Target, the cell shape determination protein CcmA from Gammaproteobacteria (possibly one domain of it): MSFATGGTTLISKATEIVGDVHFSGNLEIEGKVRGNIIADSKGDARVRIMEKGQVEGDIRVPSVIINGHVKGNVHSDKHIELAAKAVVEGNVHYHMIEMVKGSQVNGNLVYGATETKAKAAPAPALKGVSEAG

Starting binder, a nanobody (VHH): QVQLQESGGGLVQAGGSLRLSCAASGSTSSINFMGWYRQAPGKEREFVAAILGETLRIYADSVKGRFTISRDNAKNTVYLQMNSLKPEDTAVYYCAVGRDYGDDPDYWGQGTQVTVSS

Here is the predicted structure of the unmutated complex.
């Protein structure tokens, strides 16, 4: 039996990855990642940090489930779940967040659909232009 | 047994591009990890980039944003597209493959020289 249904990749408990990780589909982490975790696609990618999983770096993934330890900032434009054993040391940027009893955040919870990727069109701001729209 | 053949190395000006290829042959049915390492003169071999399965790609900090790894599973071939090359990228580049992600590579290529002149 293959482990991958719908594109799930498992970083096993014995694994330590040093470097930035790019992925599509579902990623499950039982091991350690020292680097950033970045989703390729914008709608469907999901990462789950398992109980023994450790990430030292930023997470930029639409859907994030944490039950392990993250030292860095978490950015999600869809959904974050902090499960009972989650420990996040850093800021959590969210649109929707669920925190299960026992989860910890040692940092700020920042709500907002900040459009930082839009590079605040640095050209002269046109007052009243709703093409922001 | 698996044999690896690298190609695509050479001399290029800084800011230029090269594409490395590595074709795996032999008993390749269990290969799931394919990647690139490099060794500059007087330095230890260092990780550059790898692909695990079809979608998970890992890049060293020194090359992120400039290098892209991909694979063609039908040809058992991994590619490294190297853009915006710098003199610091000068090294012998080695292809490496293995069965499972997270393991040390089981097989290594002979290496291909990449030289980036300023």
């Amino acid at each position: 039996m293959s482990f991958a249904t719908g594109g799930t990749t498992l970083i096993s408990k014995a694994t330590e990855i040093v470097g930035d990780v790019h992925f599509s589909g579902n990623l499950e982490i039982e091991g350690k990642v020292r680097g950033n975790i970045i989703a390729d696609s914008k709608g469907d990618a999901r990462v789950r940090i398992m109980e023994k999983g450790q990430v030292e770096g930023d997470i930029r993934v639409p859907s994030v489930i944490i039950n392990g330890h993250v030292k860095g900032n978490v950015h999600s434009d869809k959904h974050i779940e902090l499960a009972a054993k989650a420990v996040v040391e850093g800021n959590v940027h969210y649109h929707m967040i669920e925190m299960v009893k026992g989860s910890q955040v040692n940092g700020n919870l920042v709500y907002g659909a900040t459009e930082t990727k839009a590079k605040a069109a640095p050209a002269p701001a046109l007052k009243g232009v709703s093409e922001a729209g | 047994q698996v044999q690896l053949q690298e190609s695509g190395g050479g001399l290029v000006q800084a800011g230029g591009s090269l594409r490395l290829s590595c074709a795996a042959s032999g008993s390749t049915s269990s290969i799931n990890f394919m990647g690139w390492y490099r060794q500059a003169p007087g330095k230890e071999r260092e990780f550059v980039a790898a692909i695990l399965g079809e979608t998970l790609r890992i890049y060293a900090d020194s090359v992120k944003g400039r290098f892209t790894i991909s694979r063609d599973n039908a040809k058992n071939t991994v590619y490294l597209q190297m853009n915006s090359l710098k003199p610091e990228d000068t090294a012998v580049y080695y292809c490496a493959v293995g069965r499972d992600y997270g393991d040390d590579p089981d097989y290594w290529g002979q290496g291909t020289q990449v030289t980036v002149s300023s």

The site lies mostly on the target's strands, taking in the hydrophobic Phe3, Ile11, Ile17, Val21, Phe23 and Leu27 and the polar Thr9, Asp20 and His22. Its loops add residues such as Met1, Ser24 and Asp40. The starting nanobody lays CDR2 residues 55 to 59 along this surface, with backbone hydrogen bonds to the target's Asp20 and His22, much as neighboring strands pair in a sheet.

All structures and binding outcomes here come from computation, and none is measured. Numbering runs sequentially along each chain and follows no antibody scheme. Every change is made in the binder, and each design is compared with the parent, the best design up to that point.

The first design is Thr55Asn, in CDR2. The threonine rests against the target's Ser24 and hydrogen-bonds to its backbone. The design is predicted to bind more tightly and becomes the parent. Asn55 keeps the backbone bond and adds one to the serine side chain. An amide can both donate and accept hydrogen bonds, which probably suits this polar loop.

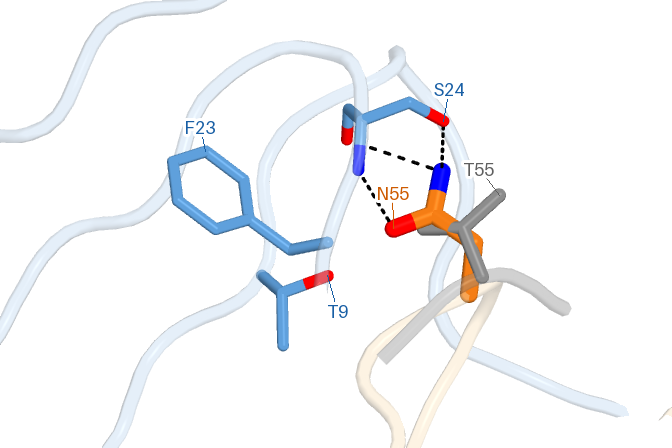
Thr55Asn near the target's Thr9, Phe23 and Ser24, with the old side chain gray, the new one orange and target residues blue. Here and below, any dashes link polar atoms that lie close in one sampled model; the text follows the consensus of the predictions, so the two can differ.

Asn32Phe + Asp100Asn alters CDR1 and CDR3 together. Asn32 only grazes the target's Phe3, and Asp100 has no lasting contact with the target. Predicted binding is essentially unchanged, so the parent stays. Phe32 is still only just in reach of Phe3, and Asn100 finds no steady partner. A larger hydrophobic side chain probably offers little unless it is placed where it can be buried.

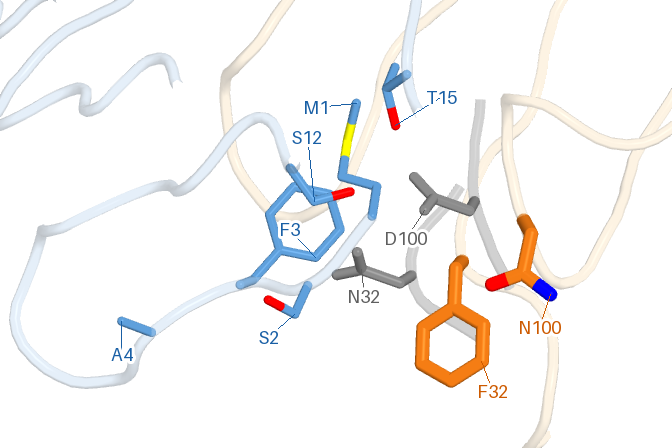
Asn32Phe + Asp100Asn with the target's Met1, Ser2, Phe3, Ala4, Ser12 and Thr15.

Leu56Phe + Arg57Lys changes two neighbors in CDR2. Leu56 sits among the target's Thr9, Ile11, Val21 and Leu27. Arg57 pairs backbone to backbone with the target's His22, lies against that residue and forms a salt bridge with its Asp40. The result is a large predicted loss, with no reliable placement of the binder. Lysine keeps the charge but is shorter and lacks arginine's flat guanidinium group. That may matter, though this design cannot separate the two changes.

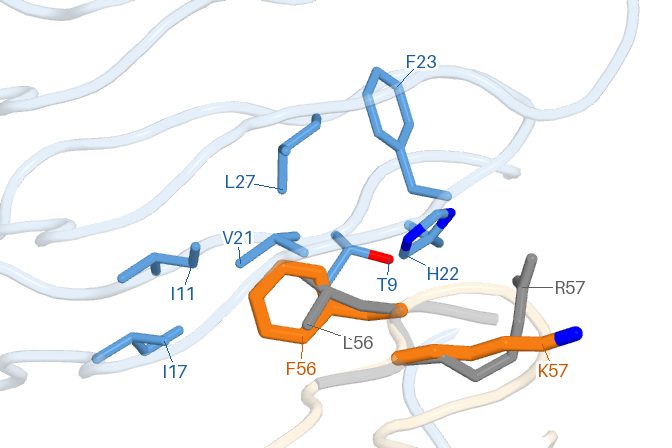
Leu56Phe + Arg57Lys, overlaid on the parent's pose, with the target's Thr9, Ile11, Val21, His22 and Leu27.

In Asn55Tyr + Tyr59Thr, the asparagine being replaced hydrogen-bonds to the target's Ser24, while the tyrosine pairs with the backbone of the target's Asp20 and leans on its His22. The calculation disfavors this design, and the pose shifts. Tyr55 reaches the target's Gly7 and bonds to Ser24 only through the backbone. Thr59 keeps its backbone bond but loses His22. Elsewhere, the binder's Leu56 picks up the target's Phe23, and its Lys64 stops resting on Asp20. Either change could be responsible, since each gives up a side-chain interaction.

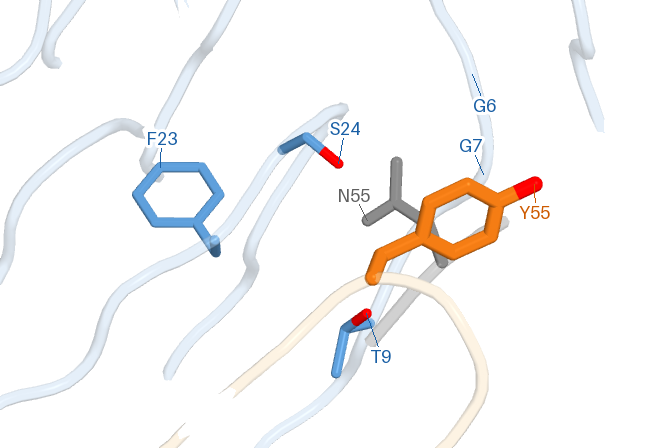
Asn55Tyr beside the target's Gly6, Gly7, Thr9, Phe23 and Ser24.

Arg57Ser puts a small polar residue in place of the arginine that spans the target's His22 and Asp40. It is predicted to bind more weakly. The backbone bond to His22 survives, and the binder's Asn55 gains one to the target's Ser24, but the side-chain contact with His22 and the salt bridge are gone. Backbone pairing apparently cannot make up for them.

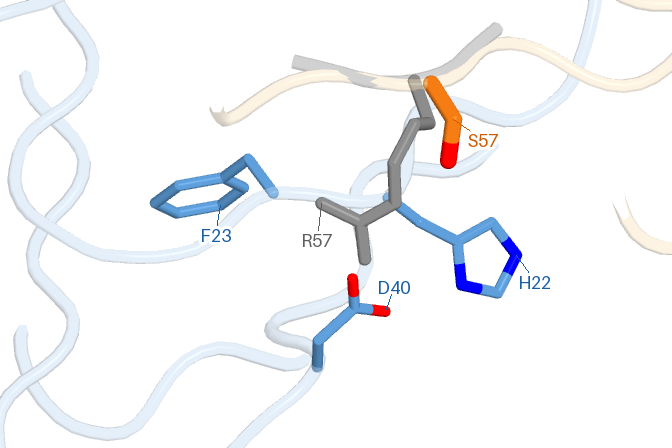
Arg57Ser with the target's His22, Phe23 and Asp40.

Arg57Leu tries a hydrophobic side chain at the same position, where arginine covers the target's His22 and pairs with its Asp40. This is predicted to be severely damaging. Leu57 retains only the backbone bond to His22. It neither takes over the packing nor offers the aspartate a countercharge, which probably accounts for the predicted loss.

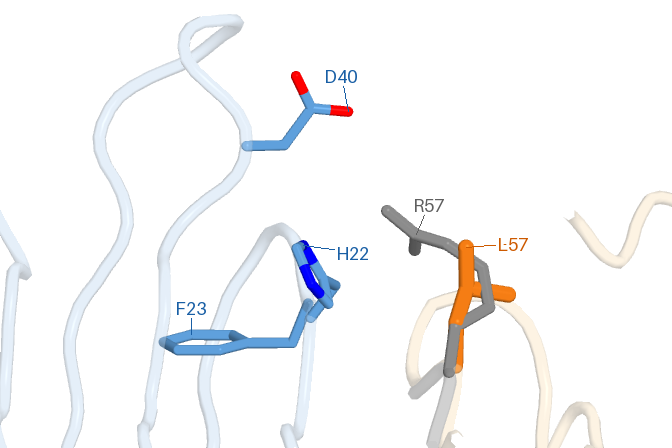
Arg57Leu next to the target's His22, Phe23 and Asp40.

Arg57Thr exchanges the same arginine, with its contacts to the target's His22 and Asp40, for a β-branched residue of the kind common in strands. The design is strongly disfavored by the calculation, which cannot settle on a binding mode. A liking for strands seems a poor substitute for reach and charge.

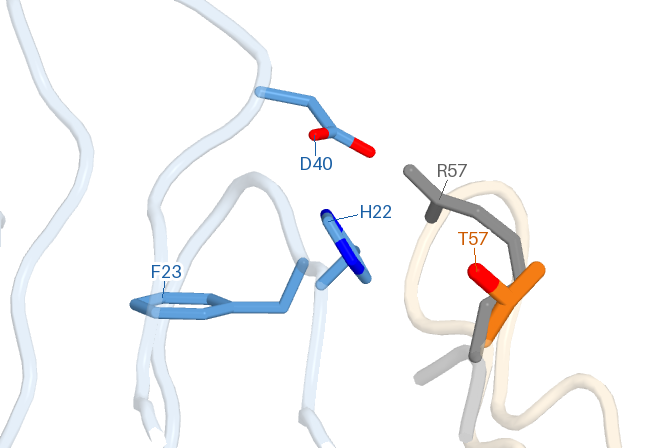
Arg57Thr and the target's His22, Phe23 and Asp40.

Ile58Leu swaps one isomer for another in the CDR2 residue that lies against the target's Ile17. The design is predicted to bind far more weakly, and its position on the target becomes uncertain. Size and hydrophobicity hardly change, so shape is the likely issue. Isoleucine branches closer to the backbone, which may both fit Ile17 and help keep this stretch extended.

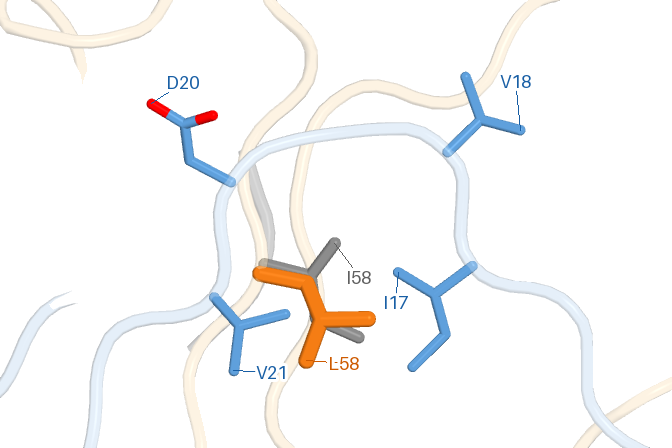
Ile58Leu with the target's Ile17, Val18, Asp20 and Val21.

Ile58Arg replaces that hydrophobic partner of the target's Ile17 with a long, positive side chain. A large predicted loss follows, and no dependable complex emerges. Although the target's Asp20 is nearby, a charged group is probably a poor match for Ile17, and the isoleucine's shape is again missing.

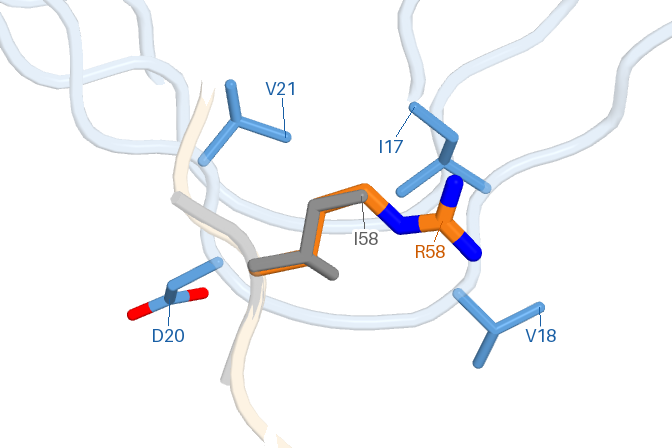
Ile58Arg, superimposed on the parent's pose, near the target's Ile17, Val18, Asp20 and Val21.

Ser29Asn + Arg57Ile combines a change in CDR1, where Ser29 just brushes the target's Ser2, with replacement of the arginine that engages the target's His22 and Asp40. The pair is predicted to be very damaging, leaving no trustworthy pose. The single changes at position 57 make Arg57Ile the likelier cause, although a contribution from Ser29Asn cannot be excluded.

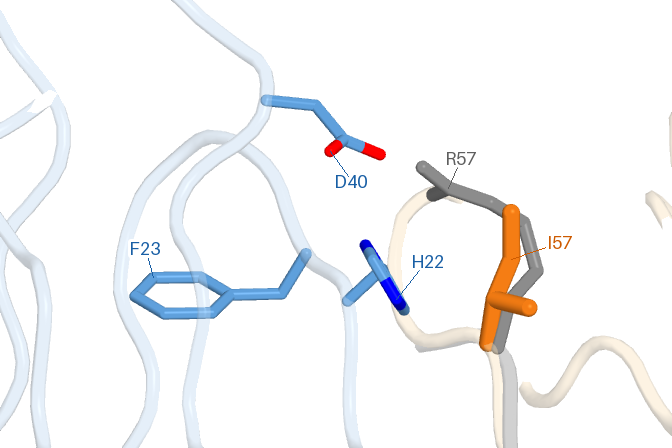
Arg57Ile beside the target's His22, Phe23 and Asp40.

Ile58Tyr offers the target's Ile17 an aromatic ring in place of the isoleucine it touches. The calculation heavily disfavors it and yields no convincing arrangement of the two chains. Extra bulk may crowd the paired backbones, but leucine fares badly without being larger, so a need for a particular shape is the more consistent explanation.

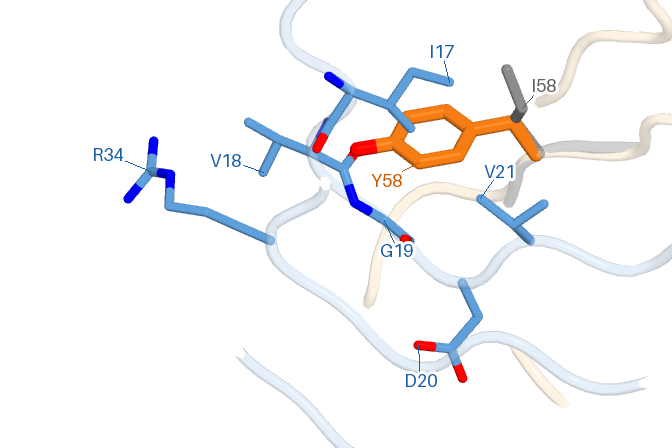
Ile58Tyr, laid onto the parent's pose, with the target's Ile17, Val18, Gly19, Asp20, Val21 and Arg34.

Tyr59Trp + Tyr101Met replaces two tyrosines. Tyr59 bonds to the backbone of the target's Asp20 and rests on its His22, while Tyr101, in CDR3, lies across the target's Thr15, Glu16 and Ile17. The design is predicted to bind much more weakly, and its docking is unresolved. Tryptophan may fit poorly beside His22, or flexible methionine may fail to replace a flat ring. The two effects cannot be told apart here.

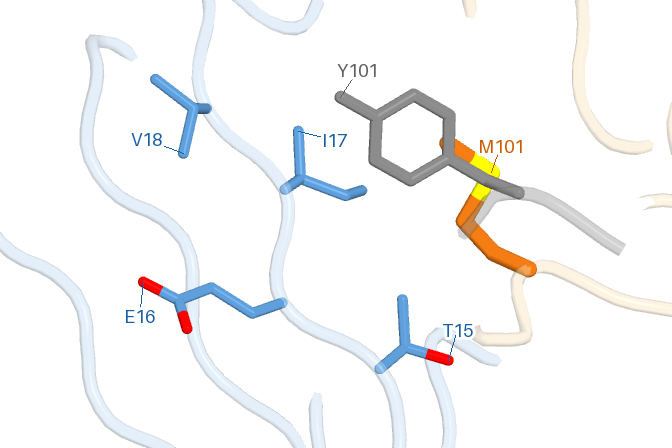
Tyr101Met with the target's Thr15, Glu16, Ile17 and Val18.

Ser29Thr + Met34Leu makes two conservative changes in CDR1. Ser29 has a glancing contact with the target's Ser2, and Met34 lies against the target's Met1 and Phe3. The pair is predicted to be advantageous, and both changes pass into the new parent. Neither Thr29 nor Leu34 touches the target consistently, so the contacts do not explain the result, and neither change can be credited alone.

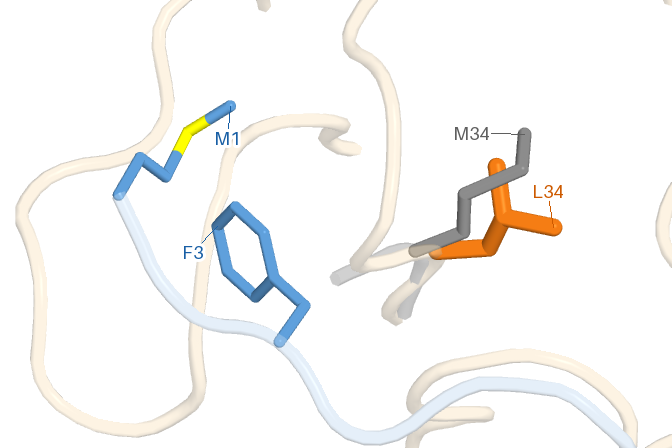
Met34Leu near the target's Met1 and Phe3.

Tyr101Pro alters a CDR3 tyrosine that, in this parent, covers the target's Glu16 and Ile17 and hydrogen-bonds to the backbone of its Val18. The outcome is a predicted loss. Pro101 touches only the target's Thr15. Proline is short, cannot donate a hydrogen bond and restricts the loop, so it is probably unable to stand in for the tyrosine along this strand.

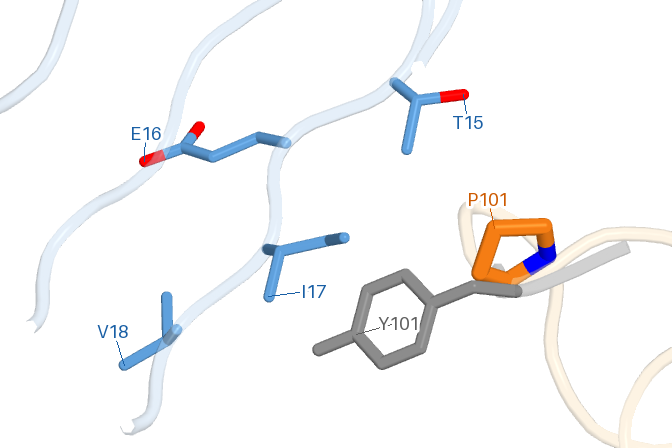
Tyr101Pro alongside the target's Thr15, Glu16, Ile17 and Val18.

Leu56Ile moves the branch point of the side chain that nestles among the target's Thr9, Ile11, Val21 and Leu27. The calculation disfavors the change. Ile56 keeps Thr9 and Leu27 but loses Ile11 and Val21. The binder's Asn55 gains a backbone bond to the target's Ser24, while its Tyr101 picks up the target's Thr15 and loses the bond to Val18. With more of its bulk near the backbone, isoleucine seems to fill the hydrophobic pocket less deeply.

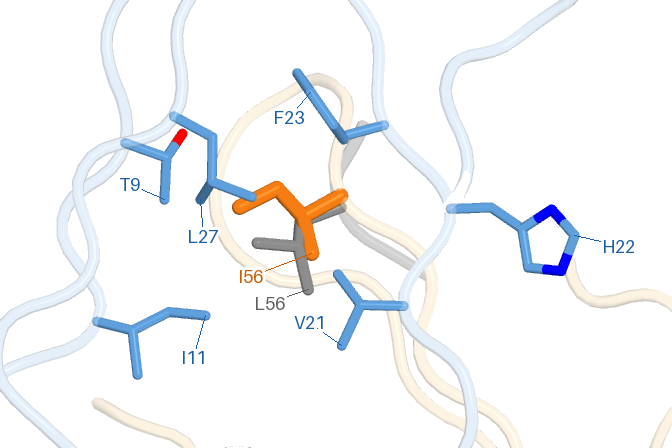
Leu56Ile among the target's Thr9, Ile11, Val21, His22, Phe23 and Leu27.

Leu56Phe, this time alone, puts an aromatic ring where leucine meets the target's Thr9, Ile11, Val21 and Leu27. It is predicted to bind more tightly and becomes the parent. Phe56 keeps all those partners and also reaches the target's Met1, Phe3, Ile17 and Phe23. The binder's Asn32 and Leu52 now settle against Phe3, and its Asn55 trades the bonds to the target's Ser24 for one to Asp40. The ring probably fills space that leucine leaves empty. This also points to Arg57Lys, alone or in combination, as the problem in the earlier Leu56Phe + Arg57Lys design.

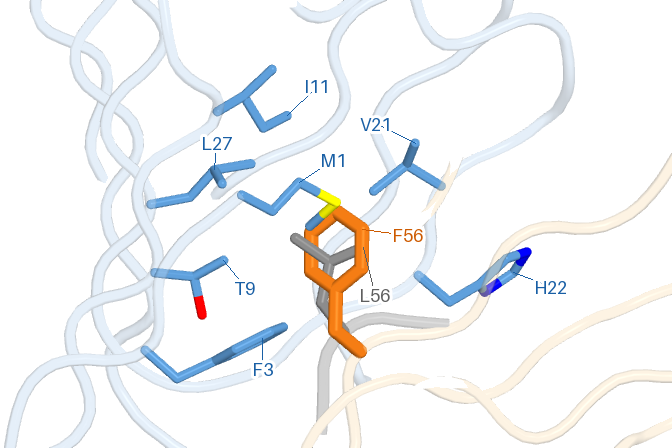
Leu56Phe amid the target's Met1, Phe3, Thr9, Ile11, Val21, His22 and Leu27.

Arg57Val is made beside the new phenylalanine, with the arginine still lying on the target's His22 and salt-bridged to its Asp40. The predicted loss is large, and the binder has no well-defined position. Valine is short and uncharged, and the fuller pocket next door apparently does not compensate for the missing arginine.

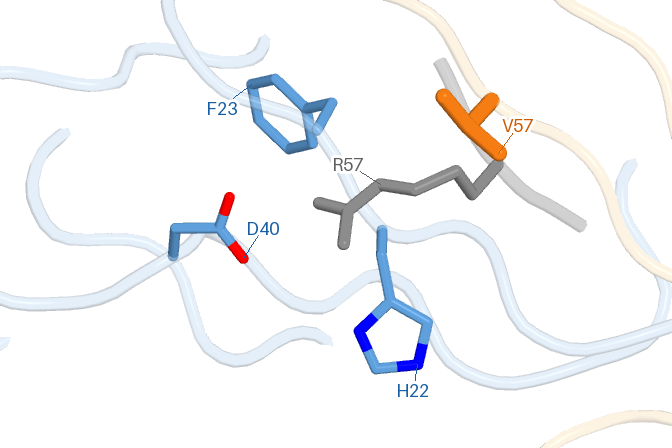
Arg57Val with the target's His22, Phe23 and Asp40.

Tyr59Lys introduces a positive charge at the residue that pairs with the backbone of the target's Asp20 and leans on its His22. The design is predicted to bind far more weakly, with no credible pose. Lysine could in principle pair with Asp20, but the binder's Lys64 already does so. Losing the tyrosine's fit against His22 is a plausible cause.

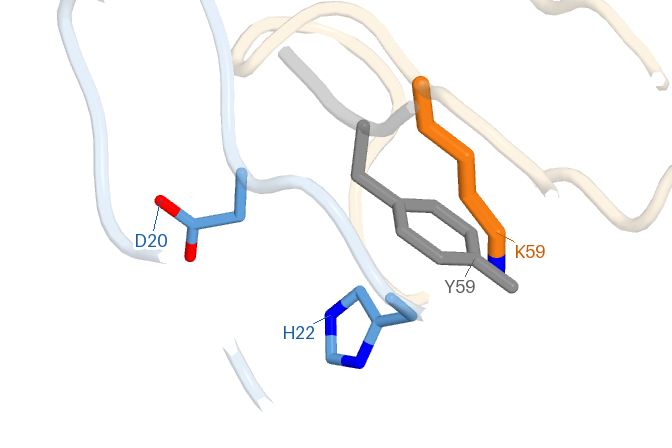
Tyr59Lys near the target's Asp20 and His22.

The best design overall carries Ser29Thr + Met34Leu + Thr55Asn + Leu56Phe. It is predicted to bind far more tightly than the starting nanobody, and its modelled interface is a confident one.

Final sequence: QVQLQESGGGLVQAGGSLRLSCAASGSTTSINFLGWYRQAPGKEREFVAAILGENFRIYADSVKGRFTISRDNAKNTVYLQMNSLKPEDTAVYYCAVGRDYGDDPDYWGQGTQVTVSS

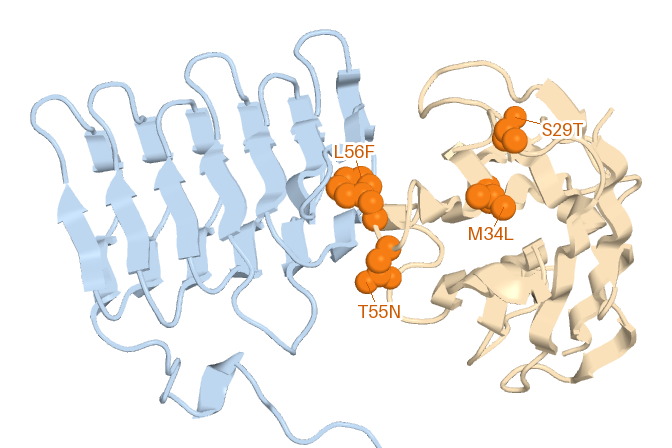
The whole final complex, with the target pale blue, the binder pale orange and the side chains that differ from the start as orange spheres.

Against this target, the predictions favor a CDR2 that pairs with the backbone at the target's Asp20 and His22 and presents well-fitted side chains along the way. Binder position 56 prefers phenylalanine, which fills the hydrophobic pocket around the target's Phe3, Ile11, Val21, Phe23 and Leu27. Position 57 calls for arginine, to lie on the target's His22 and reach its Asp40. Position 58 calls for isoleucine against the target's Ile17, and position 59 for tyrosine against His22. At position 55, asparagine is favored over threonine and can hydrogen-bond to the target's Ser24 or Asp40.

Outside CDR2, the calculations support keeping Tyr101 along the target's Ile17 and Val18. The binder's Lys64 forms a salt bridge with the target's Asp20 and its Asp61 sits near that same negative charge, but neither is tested. Thr29 and Leu34 are favored as a pair, for reasons the contacts do not reveal.

The predictions argue against short or uncharged residues at 57, leucine, arginine or tyrosine at 58, lysine at 59, isoleucine at 56 and proline at 101. Within the CDR2 strand, even an exchange between leucine and isoleucine is predicted to be damaging, so side-chain shape deserves as much attention as chemical class.